Minibinder substitutions against SdhE

The target is the bacterial FAD assembly factor SdhE.

Target sequence: MSVEEVQNWRKRLIFRSWHRGTREMDLIMGSFADAHVPGFTEIDLEAYEVLLDTSDPDLYNWIAGVEQPPANLMTPLLEKLMAHQYTKG

Starting binder sequence: SIKERLYDFFYRMFPGDYDKFYRKVVFSGEDKTAEQILYYFKDAFNDEEFNEFRELIYEFMELIQ

Predicted starting complex, target first:
Amino acid sequence: MSVEEVQNWRKRLIFRSWHRGTREMDLIMGSFADAHVPGFTEIDLEAYEVLLDTSDPDLYNWIAGVEQPPANLMTPLLEKLMAHQYTKG
Amino acid sequence: SIKERLYDFFYRMFPGDYDKFYRKVVFSGEDKTAEQILYYFKDAFNDEEFNEFRELIYEFMELIQ
Repeated sequence: MSVEEVQNWRKRLIFRSWHRGTREMDLIMGSFADAHVPGFTEIDLEAYEVLLDTSDPDLYNWIAGVEQPPANLMTPLLEKLMAHQYTKG
Repeated sequence: SIKERLYDFFYRMFPGDYDKFYRKVVFSGEDKTAEQILYYFKDAFNDEEFNEFRELIYEFMELIQ
């Protein structure tokens, strides 16, 4: 994949992260994406895209600690997301 | 049709989220200006993609007015 194609991919993933549909999910996912997506490898980008395809109720419950993700979905990337500290400003 | 072309554009750009963004434009766009829609997506696309999107949005908004 070319440098330009990867940069466009990062841009779209960051956009998706900020446009989840609720203020809290936008802040969590968007701030995580701003901090991390610029430095992701292509393997990380692929894994993050799969996470973004996951339903927001599931993601929120995992991040908030209401439920544990299935063991087969607990990746280093998901662990990092679950540990992400964000502030409302 | 313009709706089909808009759908195809979103499918190319966001294969995992295209339906959400398509519905946001097509079903909620009647209450928004073309400029408001373009501003919402201003950071989503590179310049060539945004130019294509802008043309589609202006054509769509002319149709529904």

All structures and effects on binding described here are computed predictions, not measurements.

Mutant 1. D47->E lengthens an acidic side chain in binder helix 4 that has no lasting contact with the target. The mutant scores about level with the starting design, which remains the running best. Glutamate also stays clear of the target, which probably explains the lack of change.

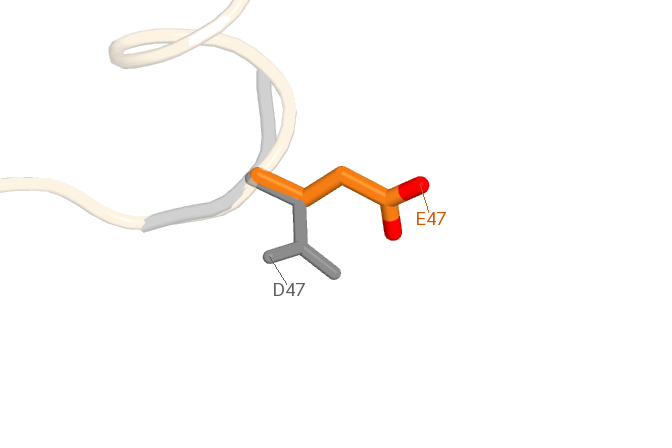
D47->E, with the old side chain gray and the new one orange; target residues, blue in close-ups, are too distant to be drawn here. Here and below, any dashes link polar atoms that lie close in one sampled model; some don't hold up in repeat predictions, and the text doesn't count them.

Mutant 2. F41->K puts a charge in binder helix 3, replacing a ring that rests against target F15. It scores far below the running best. The binder can no longer be placed reliably on the target. The likely cause is that a flexible, charged lysine makes a poor cover for the nonpolar ring of F15.

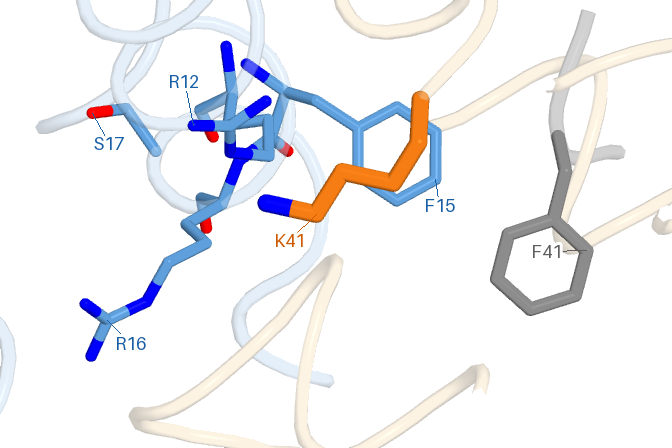
F41->K, laid onto the earlier design's pose, with target R12, F15, R16 and S17.

Mutant 3. P15->K changes a proline in the loop after binder helix 1, where it makes no consistent target contact. This mutant scores above the running best and takes its place. The lysine lightly brushes target R16 and E49. Elsewhere, binder D17 gains a salt bridge to target R20, and binder E49 a hydrogen bond to target N8. A positive charge near target E49 may help, as may releasing the loop from proline's constraint.

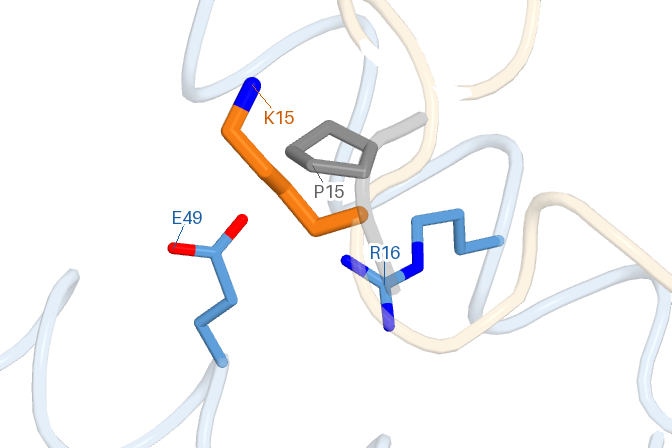
P15->K, with target R16 and E49.

Mutant 4. G16->L adds a branched, nonpolar side chain to the same binder loop, where glycine grazes target R16 and D53. The result scores far below the running best. No dependable pose is predicted. Leucine may be a poor neighbor for these charged residues, or may resist a backbone turn that glycine adopts easily.

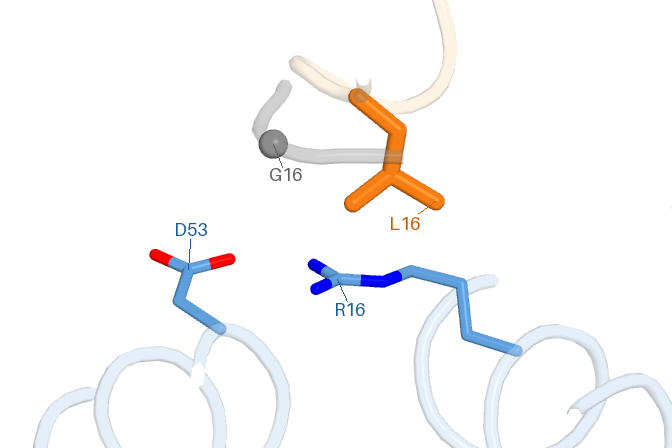
G16->L, with target R16 and D53.

Mutant 5. G16->P replaces that same glycine, beside target R16 and D53, with a rigid ring. It scores far below the running best. Proline sits against target D53 and binder F21 picks up contact with target R16, but binder E49 loses its hydrogen bond to target N8. Proline restricts the backbone and has no amide hydrogen to donate, either of which could outweigh the added packing.

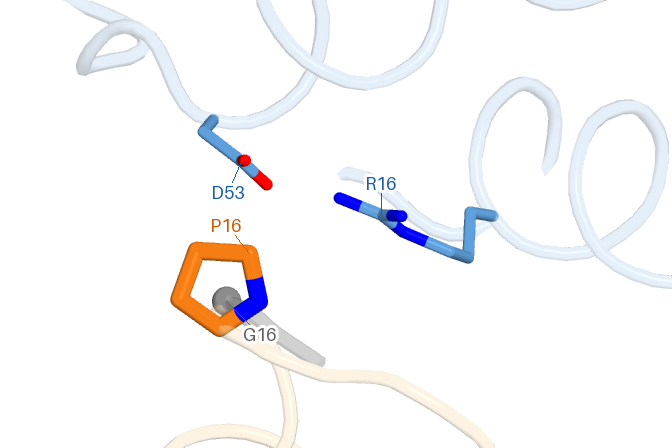
G16->P, with target R16 and D53.

Mutant 6. F41->N trades the binder's helix 3 ring, which contacts target F15, for a small neutral amide. The mutant scores far below the running best. As with lysine here, the binder's placement becomes uncertain. Since a charged and an uncharged replacement fare alike, the loss of nonpolar packing is the likelier common cause.

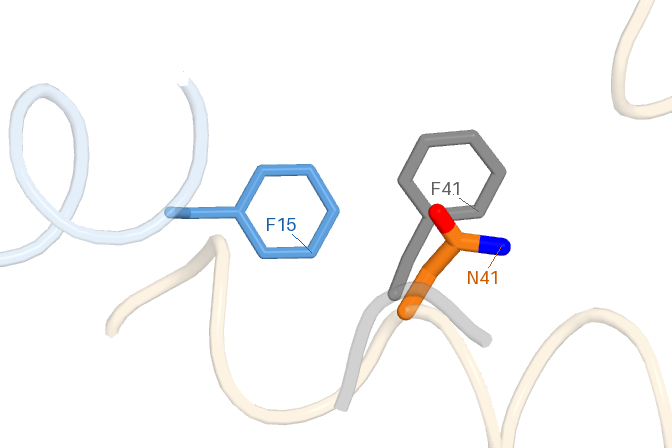
F41->N, laid onto the earlier design's pose, with target F15.

Mutant 7. K20->N shortens a residue in binder helix 2 that hydrogen-bonds to the backbone of target H19 and lies near the like charge of target R20. This scores below the running best. Asparagine only skims H19, and the hydrogen bond is gone. It is probably too short to reach this target loop, and removing the nearby positive charge does not compensate.

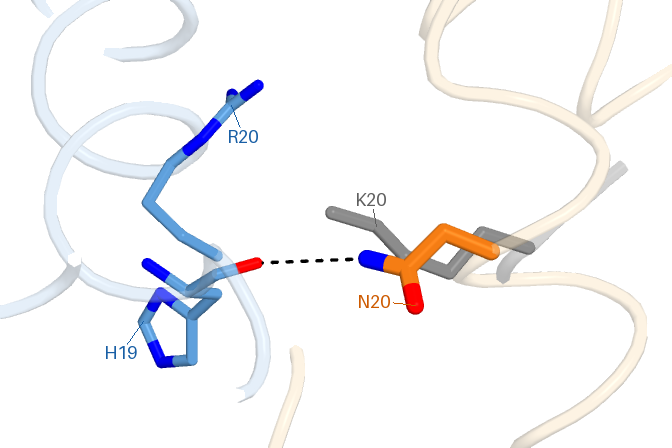
K20->N, with target H19 and R20.

Mutant 8. F41->Y adds a hydroxyl to the binder ring that meets target F15. It scores below the running best, though by less than the lysine and asparagine mutants at this position. Tyrosine keeps the F15 contact, while the hydrogen bond from binder E49 to target N8 disappears. The ring seems to preserve the pose, but the polar hydroxyl may fit poorly in this nonpolar patch.

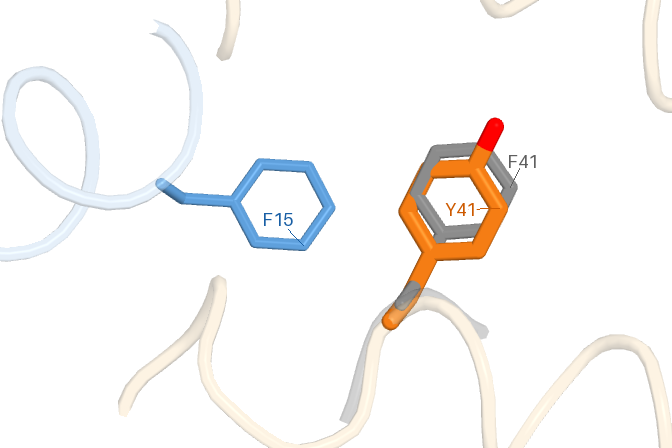
F41->Y, with target F15.

Mutant 9. K20->I puts a branched hydrocarbon in place of the binder lysine that bonds to the backbone of target H19. The mutant scores far below the running best. The prediction settles on no trustworthy arrangement of the two chains. Isoleucine's side chain cannot form a hydrogen bond, so this result and the asparagine one suggest a need for a polar group with enough reach.

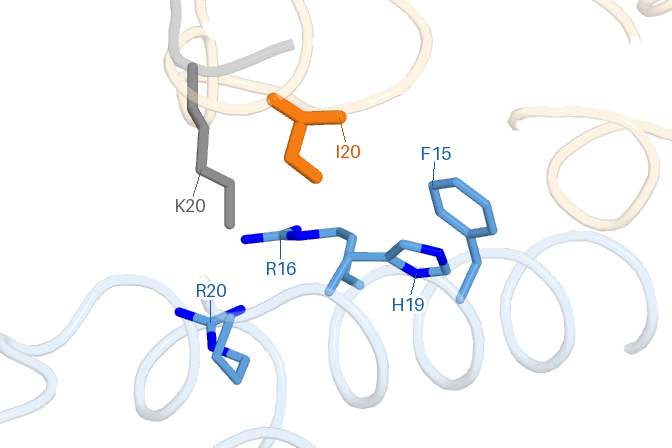
K20->I, laid onto the earlier design's pose, with target F15, R16, H19 and R20.

Mutant 10. D17->K reverses a charge in binder helix 2, where aspartate lies against target R16 and forms salt bridges with target R16 and R20. It scores about the same as the running best and is not carried forward. Lysine still contacts R16, and now packs and forms a salt bridge with target D53. Binder K20 no longer sits close to target R20, but binder F45 loses its backbone hydrogen bond to target K11, and binder N46 its contact with target N8. The gains and losses plausibly cancel, because the target offers a partner for either charge.

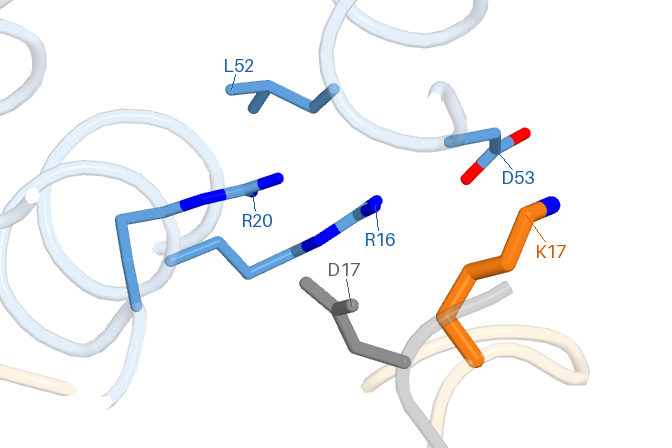
D17->K, with target R16, R20, L52 and D53.

Mutant 11. Y18->A removes a large ring from binder helix 2, at a position with no persistent target contact. The mutant scores far above the running best and replaces it, so K15 and A18 are both carried forward. Alanine makes no steady contact either. Binder F14 loses its packing against target R12, and binder E49 its hydrogen bond to target N8. These contacts do not explain the gain, which might come from a change in how the binder's own helices settle.

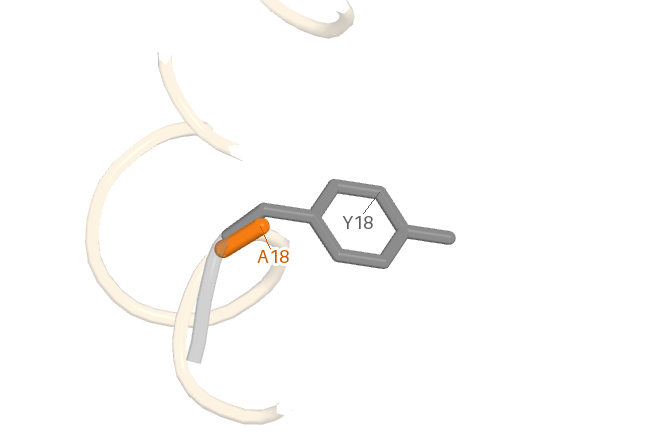
Y18->A, with no target residue near enough to be drawn.

Mutant 12. N46->G removes the side chain of a residue in the loop before binder helix 4 that leans on target N8. It scores above the running best, and G46 is kept alongside K15 and A18. Glycine makes only glancing contact with target N8 and K11, while binder E49 now rests against N8. A more flexible loop may let helix 4 sit more comfortably against the target helix.

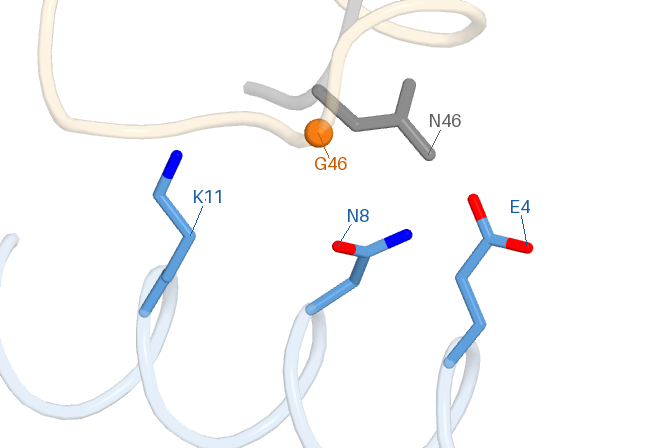
N46->G, with target E4, N8 and K11.

Mutant 13. F14->D places an acid in binder helix 1, where phenylalanine lies against target F15 and R16 and makes a backbone hydrogen bond to R16. This mutant scores far below the running best. No convincing pose remains. Aspartate could in principle pair with arginine, but it probably cannot replace the broad surface that the ring presents to both target residues.

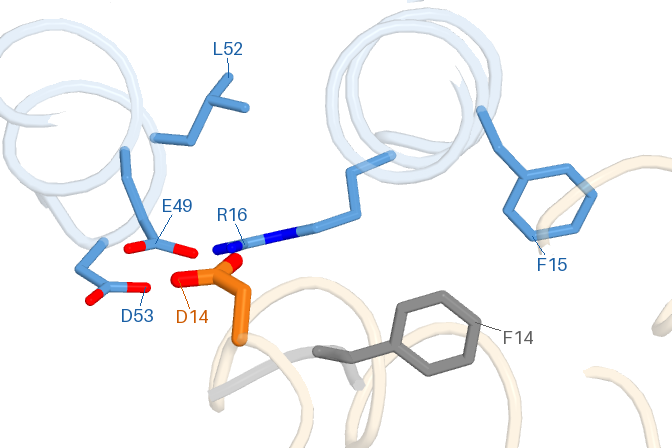
F14->D, laid onto the earlier design's pose, with target F15, R16, E49, L52 and D53.

Mutant 14. K20->H puts an imidazole ring where the binder lysine bonds to the backbone of target H19, near target R20. It scores on a par with the running best, which keeps lysine. Histidine preserves the hydrogen bond. Binder F21 gains contact with target R16, and binder E49 loses contact with target N8. Taken with asparagine and isoleucine, this suggests that the bond to H19 matters more than lysine itself.

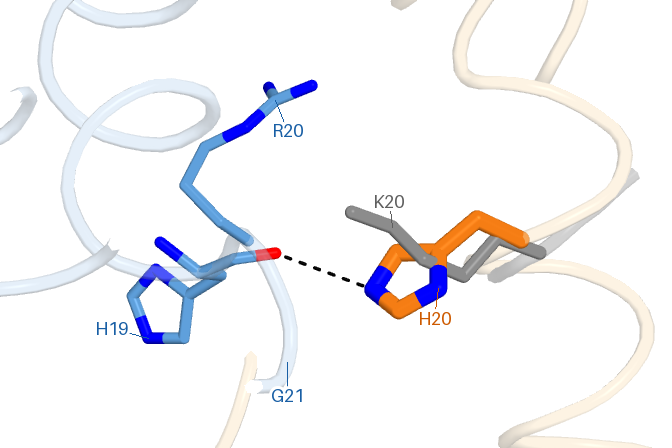
K20->H, with target H19, R20 and G21.

Mutant 15. G16->N adds a small polar side chain to the binder loop glycine, which in the running best makes a backbone hydrogen bond to target D53. The mutant scores about even with the running best, so glycine stays. Asparagine retains that bond and also lies against D53. It readily adopts turn conformations typical of glycine, which could explain why it is tolerated where leucine and proline, tested on an earlier running best, are not.

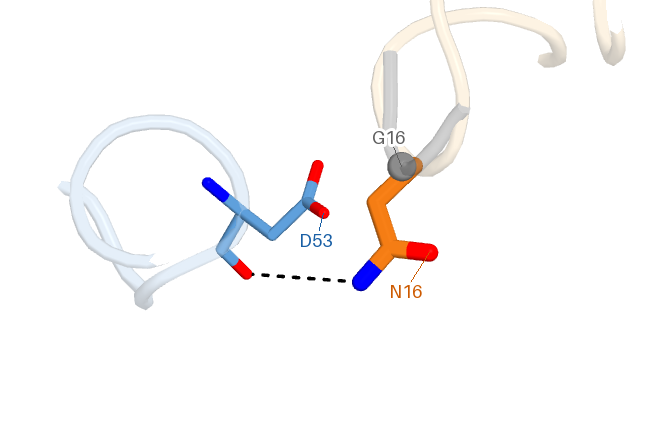
G16->N, with target D53.

Mutant 16. Y40->F takes the hydroxyl off a ring in binder helix 3 that contacts target F15 and H19. It scores much the same as the running best and is not retained. Phenylalanine keeps both contacts, so the ring appears to do the work, with little contribution from the hydroxyl.

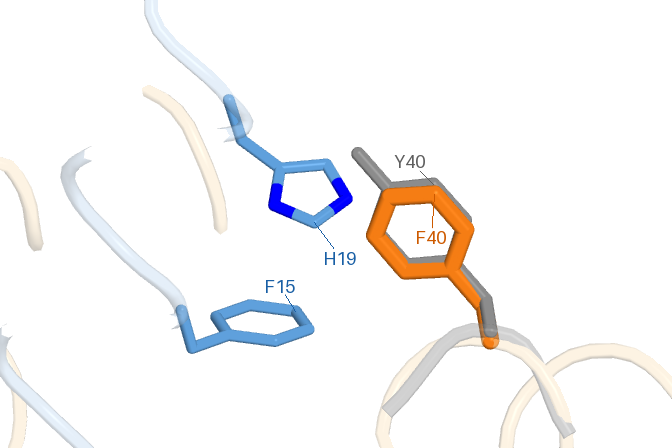
Y40->F, with target F15 and H19.

Mutant 17. M13->L changes a residue in binder helix 1 that sits against target R12 and makes a backbone hydrogen bond to it. The mutant scores about level with the running best, which is unchanged. Leucine keeps both interactions, probably because it offers a similar nonpolar surface and the hydrogen bond does not involve the binder side chain.

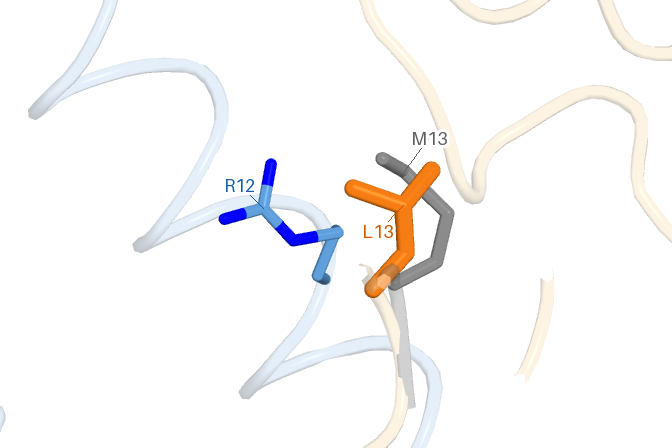
M13->L, with target R12.

The best design overall is mutant 12, which combines P15->K, Y18->A and N46->G. It scores far above the starting design, and its interface is predicted with confidence.

Final binder sequence: SIKERLYDFFYRMFKGDADKFYRKVVFSGEDKTAEQILYYFKDAFGDEEFNEFRELIYEFMELIQ

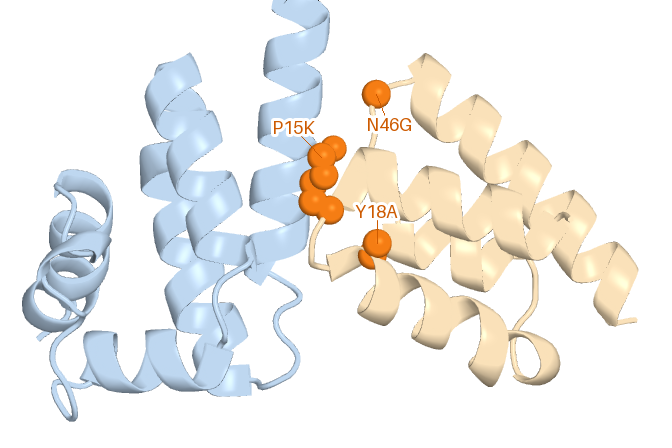
The whole final complex, with the target pale blue, the binder pale orange and the side chains that differ from the start as orange spheres.

The predictions favor a binder that surrounds target F15 with nonpolar side chains, here binder F14, F21, Y40, F41 and A44, with F21 and Y40 also meeting target H19. Phenylalanine is the best residue tested at binder positions 14 and 41, while position 40 accepts tyrosine or phenylalanine. F21 and A44 are untested, so their roles rest on modelled contacts alone.

Around this patch, binder position 20 favors a side chain that can hydrogen-bond to the backbone of target H19, as lysine and histidine do. Position 17 accepts aspartate paired with target R16 and R20, or lysine paired with target D53. Methionine or leucine at position 13 covers target R12, which also forms a salt bridge with binder E49. In the binder's loops, the predictions prefer lysine to proline at 15, glycine or asparagine at 16, and glycine at 46, next to the backbone hydrogen bond from F45 to target K11. Alanine is strongly favored over tyrosine at 18, although neither has a steady target contact.

For predicted binding, the binder residues most to be avoided are aspartate at 14, leucine or proline at 16, isoleucine at 20, and lysine or asparagine at 41. Asparagine at 20 and tyrosine at 41 carry a smaller but clear cost.